Seminar notes: a three-helix minibinder against a DUF3293 domain protein

The target was a DUF3293 domain-containing protein from Rhodovarius, and the binder was a minibinder of 71 residues. Every structure and every change in binding described here came out of a computation; nothing was measured.

The target chain: MRAWSSRPCRRWPFNKARAFRLSTYEAAGIRVRPGDRIRMRGLFLTAENPGGRRWPAGLNRRRMALLAALLPRPWLPAWSGLGGWREAMFLAPDTRRTRRLARRFGQAAVLLLGPRGARLHWLACSGPHKLASARPCCA

The starting binder: MSFFKSLEDELNKQLSKGKTPEEQMKNLKELAKKFVKEFFIDVPDPEKLTKKIAKSLLKIHKELKEKLKKQ

Modelled complex:
């Protein structure tokens, strides 16, 4: 099982990892950036664009609907953005199930909220053989 | 907001429980209280935060409702 790390996977392009660090994350009108000290707990995650690459909108919609059905409740709709880049997200309880779902949906990073503030946690690298064993949902 | 269909269904469910706008807002505030309890730590004014979250949920619901009318 892939672990979470304080550093991005070395296969990630530098500019994509930097984009996560510079992004603003929002739920219910409350904006959060990595490094903020805020009185919140939970996890920002998405099912969109696994591996940090654009996927077709229909696939992203289906993946988000599936994640929404599987996430522990309660969760809030959320968003992230930087410049013209925007992704739909969830703010969900930080549980083993939520972290497992983030891994299963191919998330490069999640934003963890806790007593030490908002911190990015990065999914460790895995080999390409995982793709052969994981059946993608086809549009 | 079409990719949030399950949230759209949940908001419609909570609001349809109430017959009046007052009952509907009460249901949104109860839902917002659950979010405050789940996601926020030792907030100084939980009622103010509850109202803020309830307004955000109402805004989301209104946006979804407007999209349905334009079909």
């Amino acid at each position: 099982m892939r672990a979470w790390s304080s550093r991005p996977c070395r296969r990630w392009p530098f500019n994509k990892a930097r984009a996560f660090r510079l992004s603003t994350y929002e739920a219910a009108g409350i904006r959060v950036r990595p490094g903020d000290r805020i009185r919140m707990r939970g996890l920002f995650l998405t099912a969109e664009n696994p591996g940090g690459r654009r996927w077709p909108a229909g696939l992203n919609r289906r993946r988000m609907a599936l994640l929404a059905a599987l996430l522990p409740r309660p969760w809030l709709p959320a968003w992230s953005g930087l410049g013209g880049w925007r992704e739909a997200m969830f703010l969900a309880p930080d549980t083993r199930r939520t972290r497992r779902l983030a891994r299963r949906f191919g998330q490069a990073a999640v934003l963890l909220l806790g007593p030490r503030g908002a911190r990015l946690h990065w999914l460790a690298c895995s080999g390409p053989h995982k793709l052969a064993s994981a059946r993608p949902c086809c549009a | 907001m079409s990719f949030f269909k399950s949230l759209e269904d949940e908001l419609n469910k909570q609001l349809s429980k109430g017959k009046t706008p007052e009952e509907q807002m009460k249901n949104l505030k109860e839902l917002a209280k659950k979010f405050v309890k789940e996601f926020f730590i030792d907030v100084p004014d939980p009622e103010k935060l509850t109202k803020k979250i309830a307004k955000s949920l109402l805004k989301i619901h209104k946006e979804l409702k407007e999209k349905l009318k334009k079909q």

The starting design was modelled as three helices, with the first two and the loop after the second doing most of the work. In helix 1, the binder's F3 sat against the target's M64 and A88, F4 against W79, and L7 against P77. In helix 2, F35 and F39 lay on the target's P74, W75 and L76, and F39 reached on to L91, A92 and P93. Next to them, E38 rested on P74 and P93. The loop put F40 between I30 and M40, while the backbones of F39 and I41 paired with those of R41 and R39. Helix 3 added a smaller patch, with I53 and S56 at A28. Most of this target surface is greasy, with arginines around it. Each step below was one substitution, judged against the running best, which at the outset was this design.

1. Step 1 was the substitution P44S, in the loop after helix 2. The predicted annotation for P44S: affinity-neutral. The running best stayed as it was. P44 had only grazed the target's R39, and S44 made no lasting contact with the target at all. Nearby, the binder's D42 exchanged a backbone hydrogen bond to R39 for a salt bridge with the same residue. With so little at stake at position 44 itself, a level result seems reasonable.

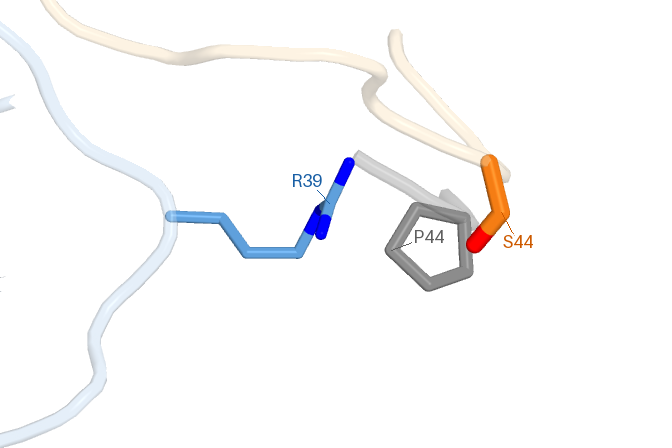
Close-up of P44S, with the old side chain in gray, the new one in orange and the target's R39 in blue. Here and below, any dashes link polar atoms that lie close in one sampled model; the description keeps to bonds found in a majority of the models.

2. Step 2 was F35K, in helix 2. Relative to the running best, F35K was predicted to make an equivalent binder of the target, and it was not carried forward. F35 had lain against P74, W75 and L76. K35 kept only L76 as a packing partner, but its side chain made a hydrogen bond to the backbone of W75. Elsewhere, S56 lost its hydrogen bond to the backbone of A28. The new polar contact may have roughly paid for the lost aromatic packing.

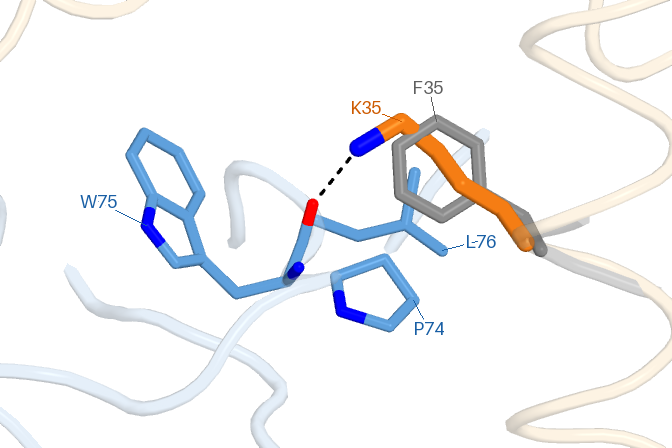
Close-up of F35K, with the target's P74, W75 and L76.

3. Step 3 was F4Y, in helix 1. Seemingly, the F4Y variant's affinity for the target, as predicted, was higher than that of the running best, so Y4 was carried forward. F4 had packed on W79 alone. Y4 packed on W75, P77 and F90 instead, and its side chain made a hydrogen bond to the backbone of M89. The neighboring F3 also picked up A65. Tyrosine probably suited this spot because it is both aromatic and able to hydrogen-bond.

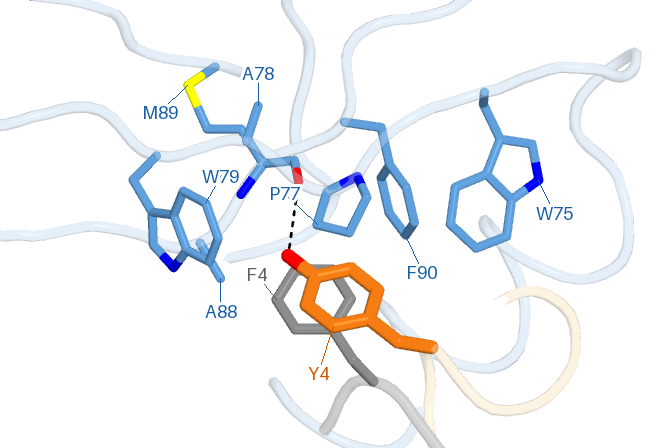
Close-up of F4Y, with the target's W75, P77, A78, W79, A88, M89 and F90.

4. Step 4 was L49E, in helix 3. The predicted annotation for L49E: affinity-reducing. The running best kept its leucine. L49 had made only slight contact with I30, and E49 made no steady contact with the target. The visible losses were in helix 1, where F3 came away from A65, and Y4 from W75 and P77. The direct contacts at position 49 don't explain the result. One possibility is that a charge there disturbed the binder's own packing.

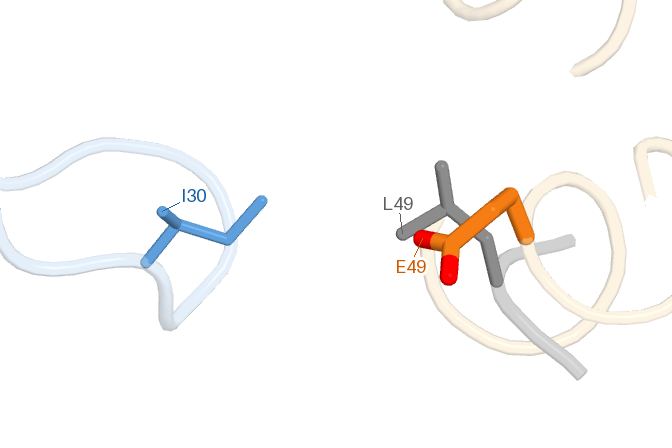
Close-up of L49E, with the target's I30.

5. Step 5 was E38A, in helix 2. Relative to the running best, E38A was predicted to make a better binder of the target, and A38 was carried forward. E38 had rested on P74 and P93, while its backbone held a hydrogen bond to R41. A38 kept that backbone bond and the contact with P74 but gave up P93. In helix 1, F3 gained a contact with R61. The glutamate's charge had no recorded partner on the target, so removing it from beside two prolines may have cost little and helped.

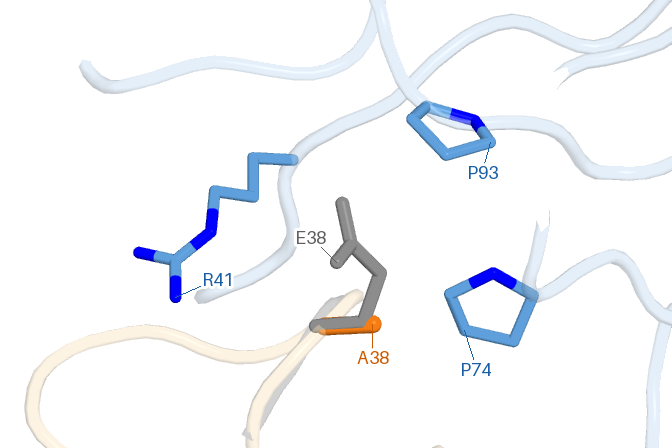
Close-up of E38A, with the target's R41, P74 and P93.

6. Step 6 was S6G, in helix 1. Seemingly, the S6G variant's affinity for the target, again a prediction, was lower than that of the running best, and S6 stayed. In the running best, S6 had formed a hydrogen bond with the target's R73. G6 has no side chain to offer and only skimmed that arginine. F3 also lost R61, and L7 lost W75. The missing polar partner for R73 is a likely part of the cost.

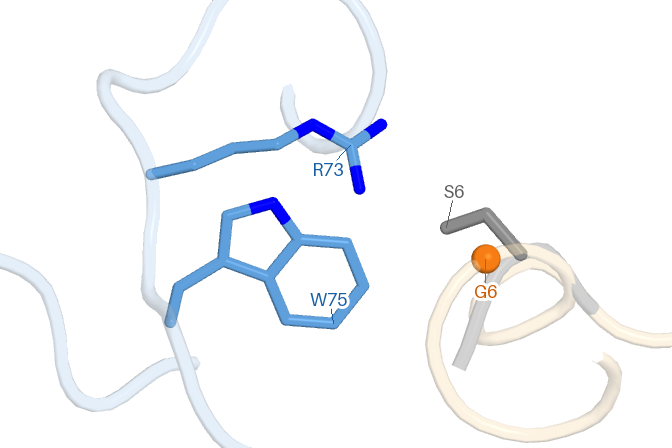
Close-up of S6G, with the target's R73 and W75.

7. Step 7 was F39Y, in helix 2. The predicted annotation for F39Y: affinity-reducing. F39 therefore stayed. It had packed on P74, W75, L76, L91, A92 and P93. Y39 held on to L91, A92 and P93, added G42, and made side-chain hydrogen bonds to the backbones of P74 and L91, but it no longer packed on P74, W75 or L76. The backbone pairing with R41 survived. Here the added hydroxyl seems not to have made up for the greasy contact that was lost.

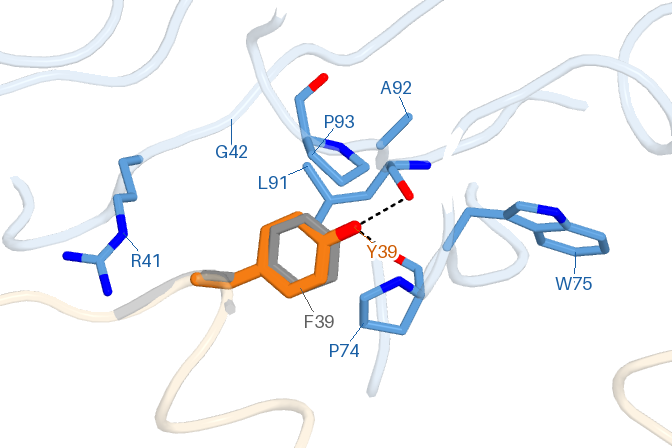
Close-up of F39Y, with the target's R41, G42, P74, W75, L91, A92 and P93.

8. Step 8 was L57Q, in helix 3. Relative to the running best, L57Q was predicted to make a much poorer binder of the target, and it was dropped. L57 had only brushed L76, and Q57 had no steady contact with the target. Farther off, F3 lost R61 and S6 lost its hydrogen bond to R73. So small a direct contact can't account for so large a drop. The leucine may matter more for holding the binder's own helices together.

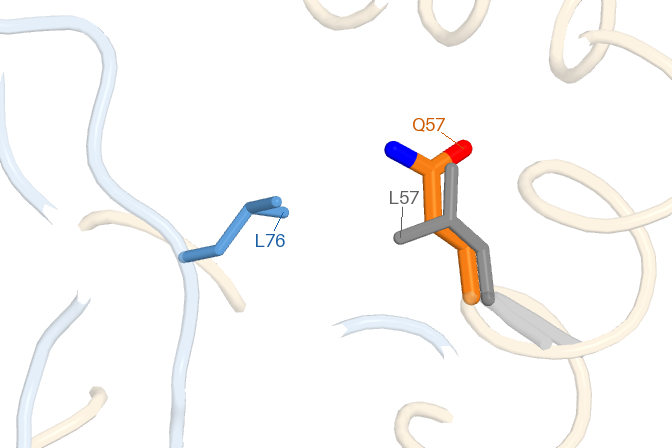
Close-up of L57Q, with the target's L76.

9. Step 9 was F40L, in the loop after helix 2. Seemingly, the F40L variant's affinity for the target was far lower than that of the running best, by the same kind of prediction, and F40 stayed. F40 had packed on both I30 and M40, whereas L40 kept only M40. F39 also lost W75. A new salt bridge between the binder's D42 and the target's R39 did not rescue the design. Leucine is greasy too, so the loss probably lay in the size and flat face of the phenylalanine.

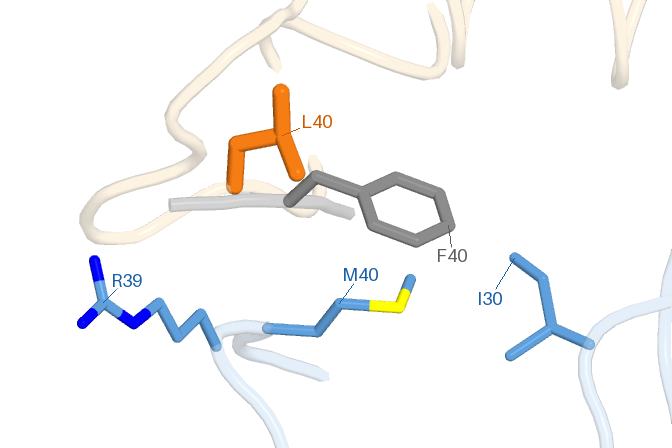
Close-up of F40L, with the target's I30, R39 and M40.

10. Step 10 was Y4W, back in helix 1. The predicted annotation for Y4W: strongly affinity-reducing. Y4 was kept. It had packed on W75, P77 and F90, with side-chain hydrogen bonds to the backbones of A78 and M89. W4 gave up all of that and packed on W79 alone. F3 exchanged A65 for F90, and S6 lost R73. New contacts from K52 to I30 and from I60 to W79 did not compensate. The larger indole probably fitted poorly where tyrosine had sat.

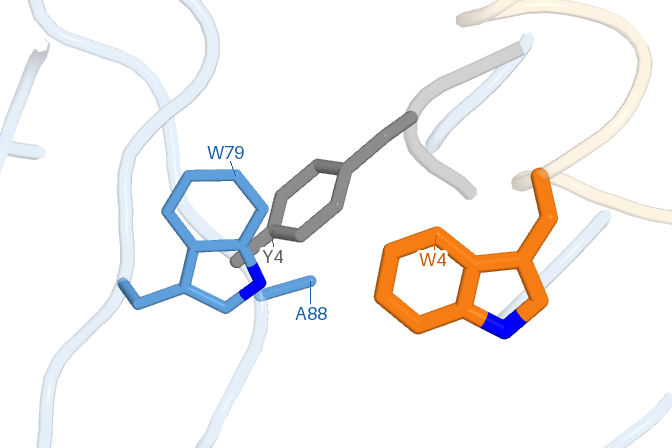
Close-up of Y4W, with the old binder laid onto the new pose and the target's W79 and A88.

11. Step 11 was F40G, in the loop. Relative to the running best, F40G was predicted to make a far poorer binder of the target, and F40 stayed. The phenylalanine's packing on I30 and M40 shrank to a passing touch on M40 and R41. The backbones of K37 and A38 lost their hydrogen bonds to R41, and S6 lost R73. Some contacts appeared, from F35 to W75, from F39 to M40, and between the backbones of D42 and R39. Losing the whole side chain probably left a gap that these did not fill.

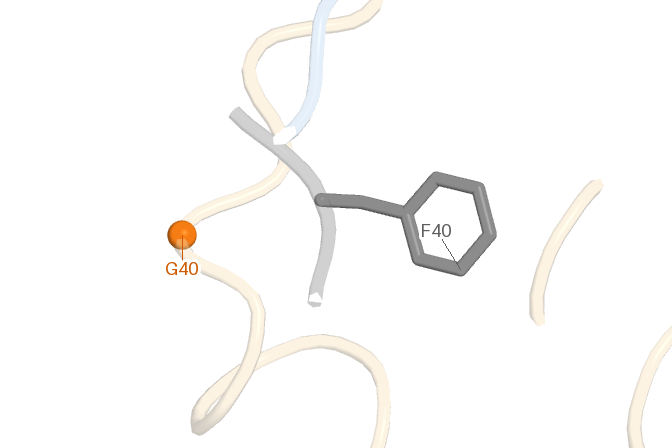
Close-up of F40G, with the old binder laid onto the new pose and no target residue close enough to be drawn.

12. Step 12 was L57A, in helix 3. Seemingly, the L57A variant's affinity for the target was predicted to be far lower than that of the running best, and L57 remained. The slight touch on L76 disappeared. In helix 1, F3 lost R61 and A65, and Y4 lost W75. Alanine is nonpolar, so polarity can't be the whole story at this position; leucine's bulk seems to matter, perhaps inside the binder. The target contacts alone don't settle it.

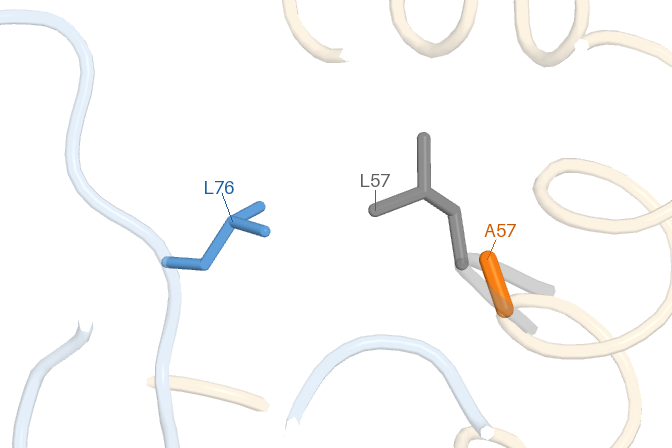
Close-up of L57A, with the target's L76.

13. Step 13 was F39I, in helix 2. The predicted annotation for F39I: strongly affinity-reducing. F39 was retained. I39 kept A92, P93 and the backbone pairing with R41, and it gained M40, but it lost P74, W75, L76 and L91. F35 picked up L91, while F3 lost A65, and Y4 lost W75 and F90. Isoleucine is greasy but smaller and not aromatic, and it probably covered too little of this surface.

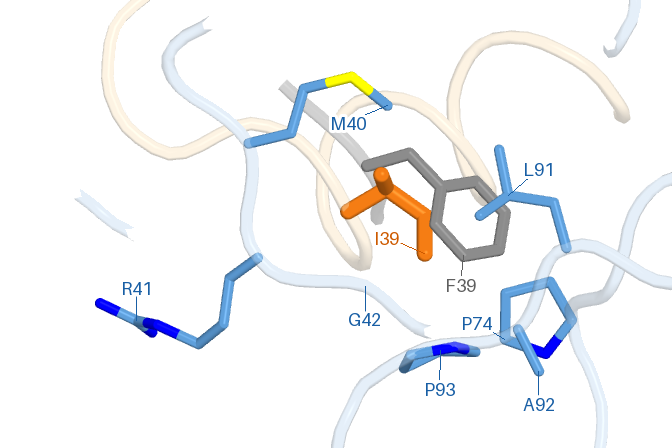
Close-up of F39I, with the target's M40, R41, G42, P74, L91, A92 and P93.

14. Step 14 was F3Y, in helix 1. Relative to the running best, F3Y was predicted to make a better binder of the target, and Y3 was carried forward. F3 had packed on R61, M64, A65 and A88, and Y3 packed on the same four. The contacts therefore don't explain the gain. All that can be said is that the ring stayed in place and the added hydroxyl was tolerated.

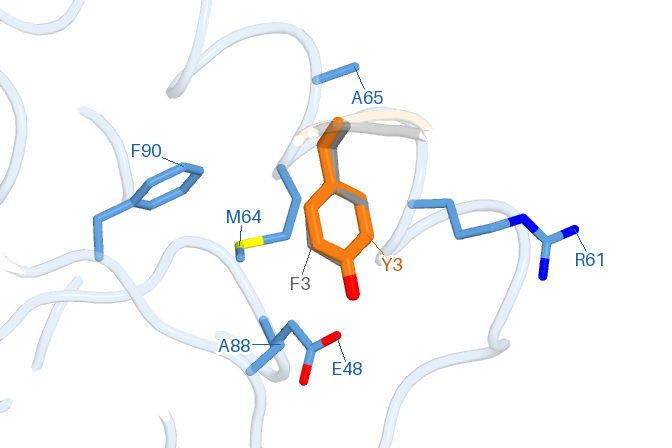
Close-up of F3Y, with the target's E48, R61, M64, A65, A88 and F90.

15. Step 15 was L7A, in helix 1. Seemingly, the L7A variant's affinity for the target was lower than that of the running best, as far as prediction goes, and L7 stayed. Both L7 and A7 touched W75 and P77, though alanine has less surface to offer. Y3 lost R61 and A65 but gained P77 and a side-chain hydrogen bond to the backbone of A78. Y4 lost W75, and S2 gained A65. The smaller side chain probably weakened the packing at this spot.

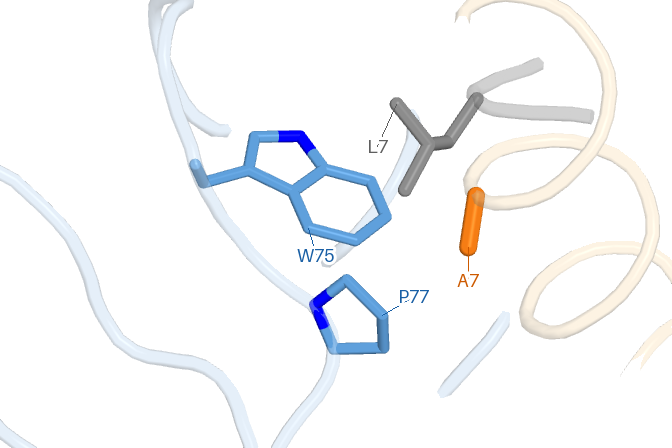
Close-up of L7A, with the target's W75 and P77.

16. Step 16 was F39L, in helix 2. The predicted annotation for F39L: strongly affinity-reducing. F39 stayed once more. L39 kept L76, L91, A92, P93 and the backbone pairing with R41, but lost P74 and W75. Y3 exchanged R61 and A88 for F90, F35 gained W75, and Y4 lost its hydrogen bond to the backbone of A78. Even with most neighbors kept, a side chain without an aromatic ring seems not to have been enough.

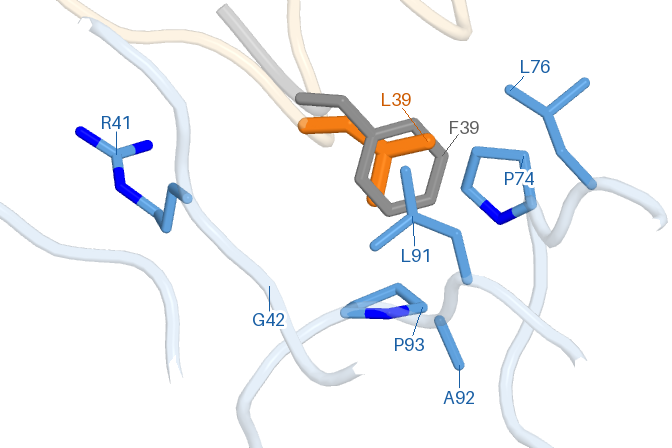
Close-up of F39L, with the target's R41, G42, P74, L76, L91, A92 and P93.

17. Step 17 was Y4M, in helix 1. Relative to the running best, Y4M was predicted to make a poorer binder of the target, and Y4 stayed. M4 packed only on P77, losing W75, F90 and both side-chain hydrogen bonds, to the backbones of A78 and M89. Y3 gained F90 but lost R61 and A88, and L7 lost W75. Methionine is greasy and flexible, but it can't supply tyrosine's ring or its hydroxyl.

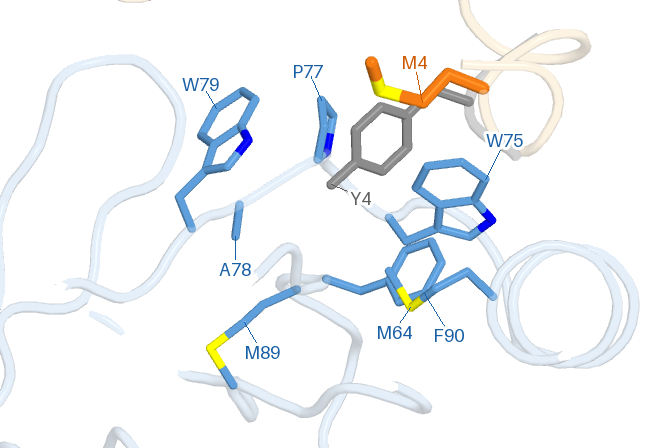
Close-up of Y4M, with the target's M64, W75, P77, A78, W79, M89 and F90.

The overall best was thus the design carrying F4Y, E38A and F3Y, predicted to bind far better than the starting design.

The final binder: MSYYKSLEDELNKQLSKGKTPEEQMKNLKELAKKFVKAFFIDVPDPEKLTKKIAKSLLKIHKELKEKLKKQ

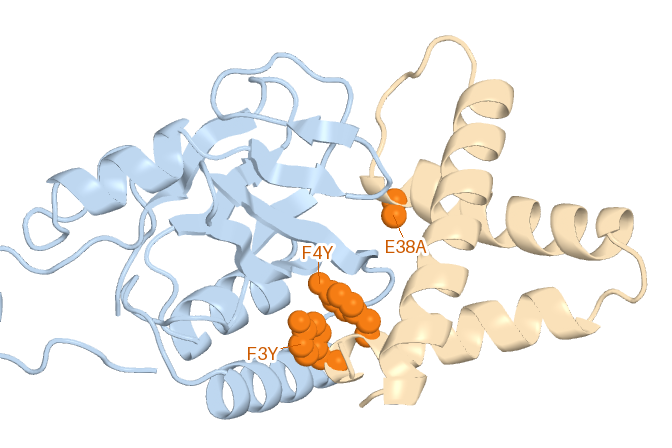
The whole final complex, with the target in pale blue, the binder in pale orange, and the side chains that differ from the start shown as orange spheres.

What, then, does this target want from a binder? The predictions favor a greasy, aromatic face with a few well-placed polar groups. Position 39 carries much of the interface and favors phenylalanine: tyrosine was predicted to be worse, and leucine and isoleucine much worse. Position 40 also favors phenylalanine, to cover the target's I30 and M40, since both leucine and glycine fell far behind. Position 4 favors tyrosine, which combines a ring with hydrogen bonds to the target's backbone; phenylalanine, methionine and tryptophan all ranked lower. Position 3 favors tyrosine over phenylalanine, for reasons the contacts leave open.

Smaller roles matter too. Position 7 favors leucine over alanine, and position 6 favors a serine that can meet the target's R73. Position 38 favors a small, uncharged alanine over glutamate beside the prolines. Position 35 has some freedom, as phenylalanine and lysine came out level, and so does position 44, for proline and serine. In helix 3, the predictions favor keeping leucine at 57 and avoiding glutamate at 49, although neither leucine touches the target much and their role inside the binder is only inferred. The things to avoid are trimming the aromatic residues at 39 and 40, and assuming that a new hydrogen bond or salt bridge will repay lost packing.